# Redesigning a miniprotein binder for CutA

The target was the bacterial divalent-cation tolerance protein CutA. The site was a helical face with neighbouring loops, including a stretch near the C-terminus. All structures and binding outcomes here were computed, and none was measured.

Target sequence: MSVNVILCTVPKYEVARNIALALVENNIAACVNIVPSVTSVYRWEGKTETDQECQLLIKTTAEKVEQAYLLVKSQHPYDVPEWLVIPNVDGSPEYLRWIQNQTRQTKDGPRKLIK

Starting binder, 94 residues: GERLEEFYEEFRELFRELDEDQRDFIVRLIVNALYDRADDDERERLQRIRRYVLEEGGLSDDEMRELAEIAAKYLSDDSLDFILSLMERGIEDQ

Structure prediction before any mutation:
Amino acid sequence: MSVNVILCTVPKYEVARNIALALVENNIAACVNIVPSVTSVYRWEGKTETDQECQLLIKTTAEKVEQAYLLVKSQHPYDVPEWLVIPNVDGSPEYLRWIQNQTRQTKDGPRKLIK
Amino acid sequence: GERLEEFYEEFRELFRELDEDQRDFIVRLIVNALYDRADDDERERLQRIRRYVLEEGGLSDDEMRELAEIAAKYLSDDSLDFILSLMERGIEDQ
Repeated sequence: MSVNVILCTVPKYEVARNIALALVENNIAACVNIVPSVTSVYRWEGKTETDQECQLLIKTTAEKVEQAYLLVKSQHPYDVPEWLVIPNVDGSPEYLRWIQNQTRQTKDGPRKLIK
Repeated sequence: GERLEEFYEEFRELFRELDEDQRDFIVRLIVNALYDRADDDERERLQRIRRYVLEEGGLSDDEMRELAEIAAKYLSDDSLDFILSLMERGIEDQ
């Protein structure tokens, strides 16, 4: 089970917090870091845009990436949100094992999302 | 294939037991995840399904089948199982 880190920006902290809670409570991510203020500079429809956003760092495993995307897309306000998957992340064996253990799905894990 | 038929049968049964808010959530979860990956024809179908559930509080058998077909085309078996588990939890919490 390779460890992956996912980069995803959201426009508001409250959205970021709700997404992070949903991911962790459903064992889809072991941990989500929320960086509350990043400046995004990019080209969109021929114009240079500058936005203030929150950056999520989602710590999970390769098997959970698609489920993470399902949850994020259900709550993300943008049509094309940032979604970048850094695969095969190395680290201390103890920390990697912790991520793997926290994302291991049980029969009770994913059933808590609705309501 | 065989996975599609298994998914569709269980999805249909569970979807009918959901309330209107839960149906809206499940349709939004699937449509939002697939819209970027879908082709133009599939996007039109997803948009029609999204509008229909908002207006009617449910889906016809044909619309449930169509949604299941697009989901099974793009999502892994584990993700399809995750969706079914969300629906099961929704029913238990009613």

The binder began with helices 2 and 5 against the target, surrounding CutA's Leu70 with nonpolar side chains and its Glu66 with polar partners.

## Variant 1

Binder Ala33, which rested against target Leu70, was changed to Trp, and Arg89, which lay along target Arg111, to Gln. The modelled interaction became much weaker, and the binder could not be placed reliably. An indole may not fit where a methyl group sat, though either swap could have been responsible.

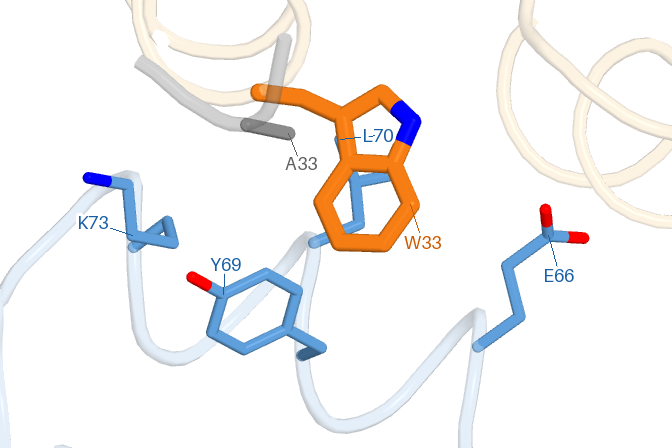
Ala33 to Trp near target Glu66, Tyr69, Leu70 and Lys73, with the old side chain gray, the new one orange and target residues blue. Dashes in these pictures mark polar contacts in a single prediction; the description keeps to bonds found in a majority of the models.

## Variant 2

The swaps were Asp19 to Tyr, in a loop with no lasting target contact, and Leu29 to Gln, against CutA's Leu70 and Ser74. Predicted binding weakened sharply, leaving the pose uncertain. Placing a polar amide against Leu70 was the likelier cost.

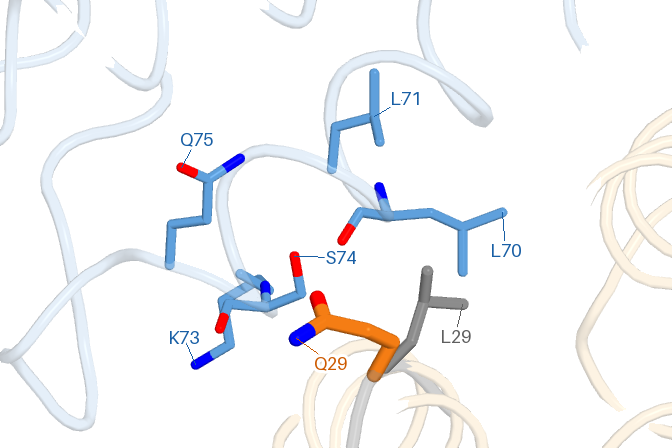
Leu29 to Gln, overlaid on the earlier pose near target Leu70, Leu71 and Ser74.

## Variant 3

Loop residue Leu75, touching target Glu66 and Leu70, became Lys, alongside Arg89 to Gln beside target Arg111. The modelled interaction was far weaker, with no dependable binding arrangement. Lysine might have paired with Glu66, but probably covered Leu70 poorly; the Arg89 swap may also have contributed.

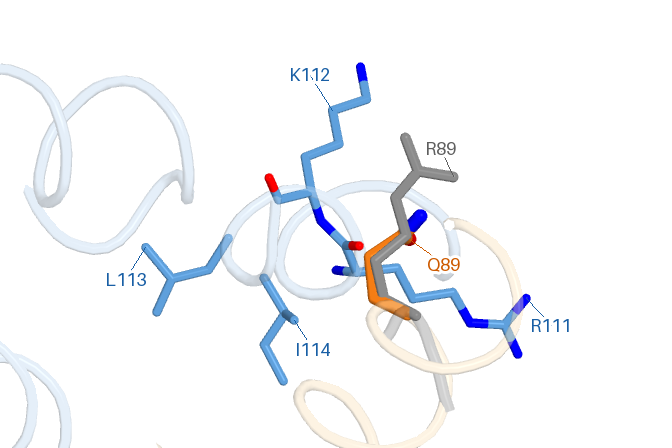
Arg89 to Gln, overlaid on the earlier pose near target Arg111 and Leu113.

## Variant 4

Phe25 to Ile changed a ring lying against target Leu113 and Ile114, while Asp36 to Asn changed a residue grazing target Tyr69, Lys73 and Asp79. The modelled interaction weakened greatly, and no clear pose emerged. The shorter, branched isoleucine may have lacked the ring's reach.

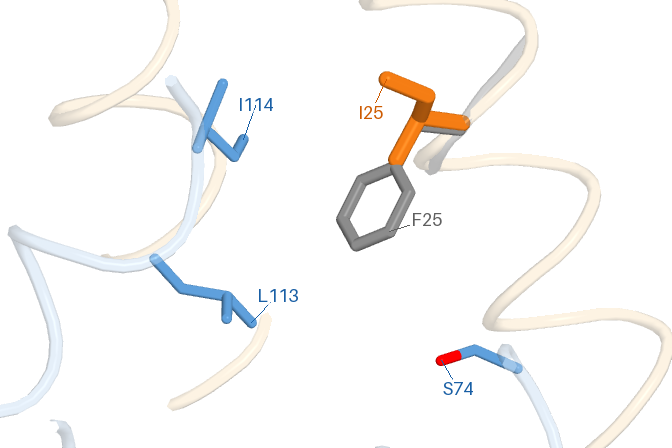
Phe25 to Ile, overlaid on the earlier pose near target Leu113 and Ile114.

## Variant 5

Asn32, which hydrogen-bonded to the backbone of target Lys73, became Trp, and Arg89, beside target Arg111, became Tyr. A much weaker modelled interaction followed, without a trustworthy pose. Tryptophan probably could not reproduce the small amide's backbone bond, although Tyr89 may have shared the cost.

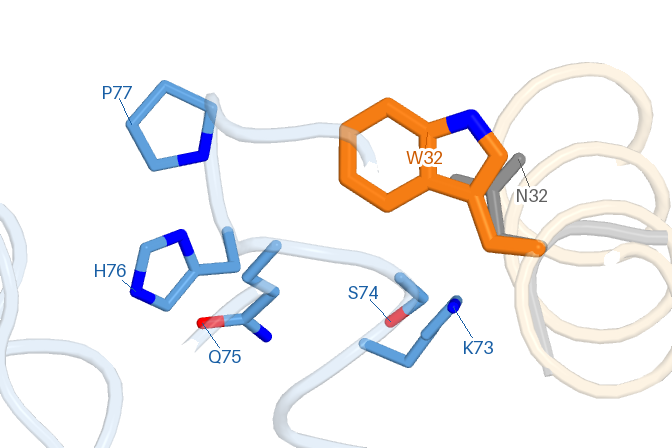
Asn32 to Trp near target Lys73, Ser74 and Gln75.

## Variant 6

Arg37 to Glu altered the salt-bridge partner of target Glu66, and Leu75 to Val shortened a side chain touching target Glu66 and Leu70. The modelled interaction got weaker, and the binder's placement was doubtful. Two acids facing each other would be expected to repel, and valine offered less nonpolar surface.

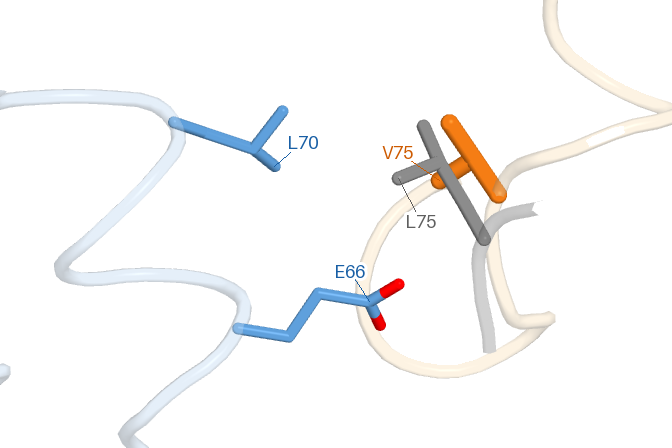
Leu75 to Val near target Glu66 and Leu70.

## Variant 7

Asp36, at the fringe of target Tyr69, Lys73 and Asp79, became Tyr, while Arg89, along target Arg111, became Lys. The modelled interaction grew much stronger, making this the working design.

Tyr36 hydrogen-bonded to target Asp79 and lay against both it and Val80. Lys89 only brushed target Asn26, and binder Arg28 settled against target Ser74. Replacing an acid near Asp79 with a hydrogen-bonding ring plausibly explained the gain, though the swaps were not separated.

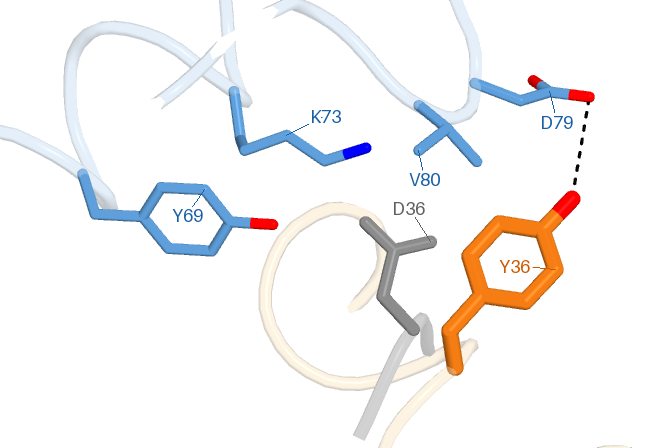
Asp36 to Tyr near target Lys73, Asp79 and Val80.

## Variant 8

On the new working design, Ala33, against target Tyr69 and Leu70, became Lys, and Leu75, against target Glu66 and Leu70, became Met. Predicted binding was far weaker and the pose unresolved. A long, charged residue probably crowded position 33, and flexible methionine may have fitted less snugly than leucine.

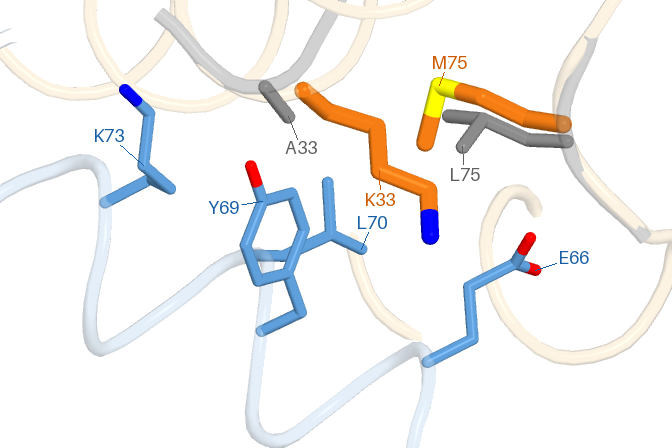
Ala33 to Lys and Leu75 to Met, overlaid on the earlier pose near target Glu66, Tyr69 and Leu70.

## Variant 9

Ala33 to Trp, facing target Tyr69 and Leu70, was paired with Glu88 to Lys, in faint contact with target Arg111. The modelled interaction fell away steeply, and no pose was convincing. Bulk at position 33 was again suspect, but a positive charge near Arg111 could also have hurt.

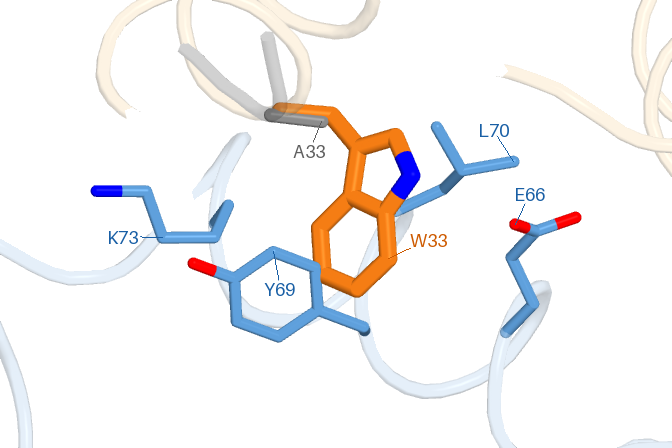
Ala33 to Trp, overlaid on the earlier pose near target Tyr69 and Leu70.

## Variant 10

Glu6, without a steady target contact, became Gln. Tyr36, bonded to target Asp79 and touching Val80, became Phe. The modelled interaction was much weaker, with the binder's position uncertain. Phenylalanine lacks the hydroxyl, suggesting that the bond to Asp79 mattered at this stage, although Gln6 could not be excluded.

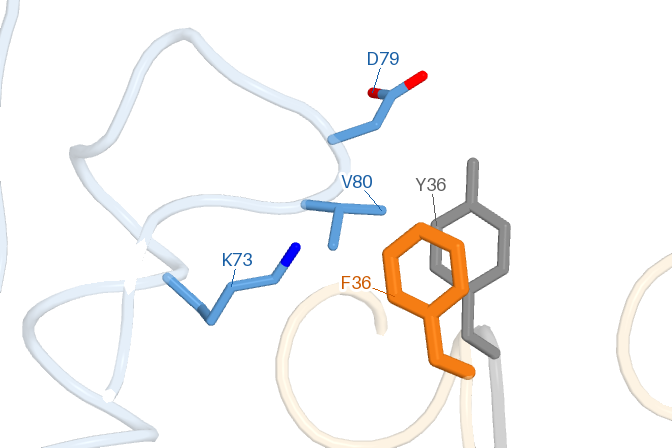
Tyr36 to Phe, overlaid on the earlier pose near target Asp79 and Val80.

## Variant 11

Two neighbours in helix 5 changed: Asp81 to Leu, where there was no stable target contact, and Phe82 to Trp, against target Ile28, Gln67 and Leu71. The modelled interaction got stronger, and both swaps entered the working design.

The pose shifted. Leu81 met target Arg111, Lys112 and Leu113, while Trp82 kept Ile28 and Gln67 and exchanged Leu71 for Leu70. Binder Ile83 lost its hold on Leu70. Both new residues added nonpolar surface, so either or both could have helped.

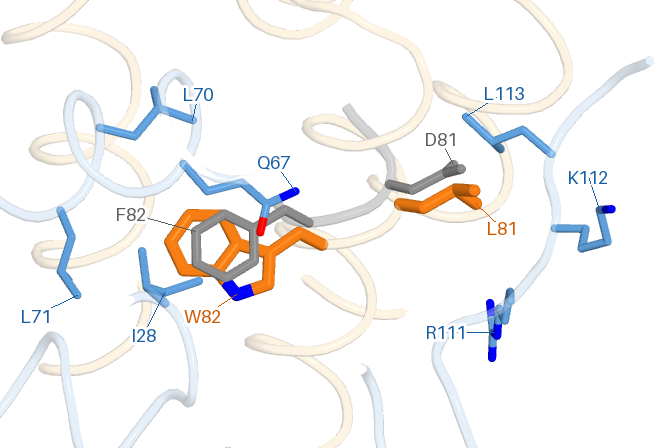
Phe82 to Trp and Asp81 to Leu near target Ile28, Gln67, Leu70, Arg111 and Leu113.

## Variant 12

Ala33, against target Tyr69 and Leu70, became Gly, and Arg45 in helix 3, with no regular target contact, became Val. The modelled interaction strengthened, and this became the working design.

Gly33 only skimmed target Tyr69, Leu70 and Lys73, and Val45 still made no steady contact. No added contact explained the gain. Removing the methyl may have eased a tight fit, consistent with the losses when Trp or Lys was present, but an indirect effect of Val45 remained possible.

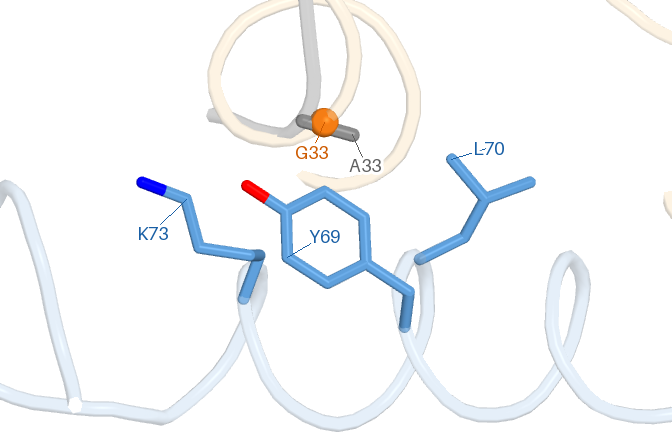
Ala33 to Gly near target Tyr69, Leu70 and Lys73.

## Variant 13

Arg28, hydrogen-bonded to the backbone of target Ser74, became Lys, and Leu75, against target Glu66 and Leu70, became Phe. The modelled interaction weakened markedly.

Lys28 kept the bond and leaned on Ser74, while Phe75 retained both neighbours. Elsewhere, binder Phe25 lost target Leu71, and binder Glu88 lost target Arg111. The larger ring may have nudged the binder out of its fit, though the local contacts did not show why.

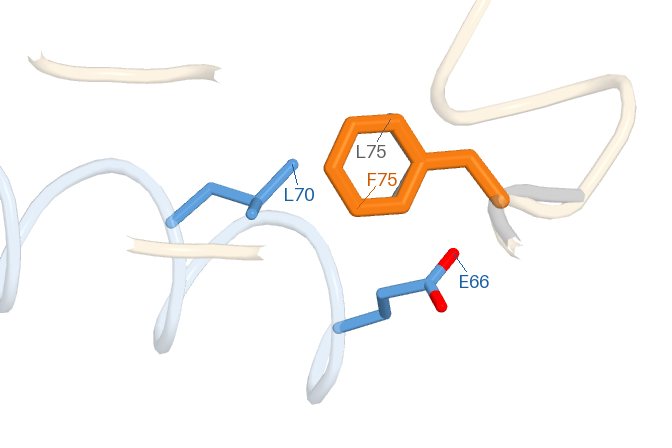
Leu75 to Phe near target Glu66 and Leu70.

## Variant 14

Glu6, which by now touched target Leu113 and bonded to the backbone of Ile114, became Asn. Leu86, just reaching target Asn26, became Lys. The modelled interaction stayed about the same, and the working design was kept.

Asn6 bonded to the backbone of target Leu113 instead, Lys86 bonded to target Asn26, and binder Arg3 gained contact with Leu113. The new contacts seemed roughly to offset those lost.

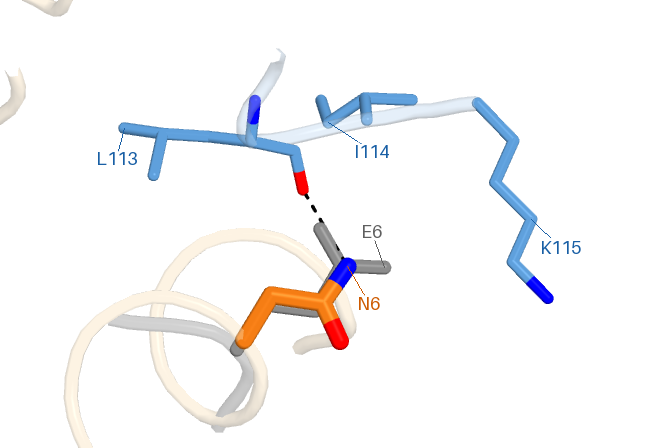
Glu6 to Asn near target Leu113 and Ile114.

## Variant 15

Asp77 to Ser and Ile83 to His changed helix 5 residues that lightly touched the target, the first at Leu113 and Ile114, the second at Leu70. The modelled interaction became far weaker, with no reliable pose. Such slight contacts did not explain it; histidine may have disturbed the binder's own packing.

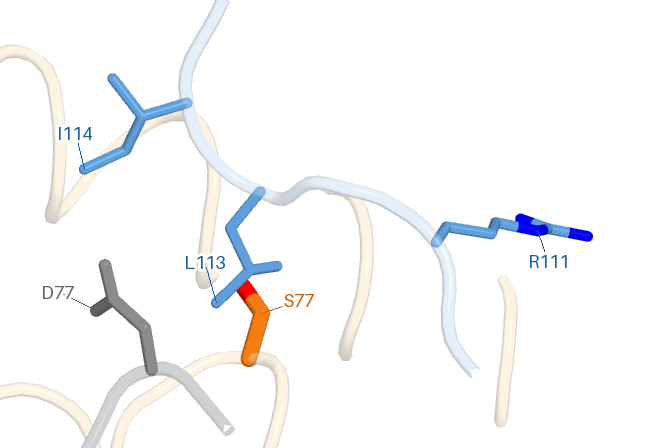
Asp77 to Ser, overlaid on the earlier pose near target Leu113 and Ile114.

## Variant 16

Glu10, salt-bridged to target Arg111, became Arg, together with Leu75 to Phe against target Glu66 and Leu70. The modelled interaction was much weaker.

Arg10 found no steady partner, Phe75 kept its neighbours, and the pose shifted. Binder Phe25 moved from target Leu71 to Leu113 and Ile114, and binder Gln22 reached Ile114. Binder Glu6 lost its bond to Ile114, and Leu80 left Leu113. Charge repulsion from Arg111 was a likely cause, though Phe75 had also accompanied a loss before.

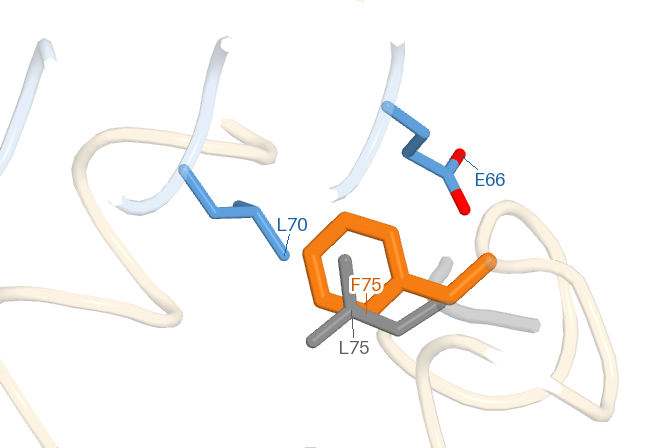
Leu75 to Phe beside target Glu66 and Leu70.

## The best design

Variant 12 was best overall, with a confidently predicted interface and a far stronger modelled interaction than the start. It carried Ala33 to Gly, Asp36 to Tyr, Arg45 to Val, Asp81 to Leu, Phe82 to Trp and Arg89 to Lys.

Final sequence: GERLEEFYEEFRELFRELDEDQRDFIVRLIVNGLYYRADDDEREVLQRIRRYVLEEGGLSDDEMRELAEIAAKYLSDDSLLWILSLMEKGIEDQ

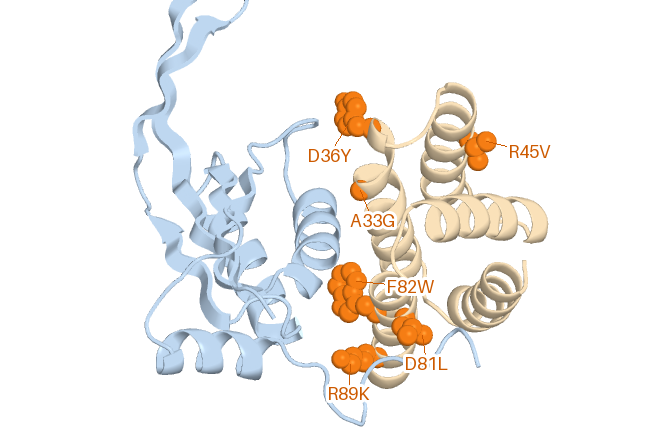
The final complex, with the target pale blue, the binder pale orange and changed side chains as orange spheres.

## What CutA wants from a binder

The predictions favored nonpolar cover over target Leu70 and its neighbours, supplied by binder Phe25, Leu29, Leu75 and Trp82, with minimal bulk at position 33. Binder Phe7, Leu80 and Leu81 covered a second patch at target Leu113.

Around these patches, they favored complementary polar groups: binder Arg37, Ser76 and Ser79 at target Glu66, binder Glu10 and Glu88 at target Arg111, and binder Glu6, Arg28 and Asn32 bonding to the target backbone. Tyrosine was favored at position 36, against target Asp79 and Val80, although its hydrogen bond was absent from the final model.

Because swaps came in pairs, these preferences remained inferences. The predictions disfavored variants with large residues at 32 or 33, a polar residue at 29 or 83, any tested replacement of Leu75, or like charges facing target Glu66 or Arg111.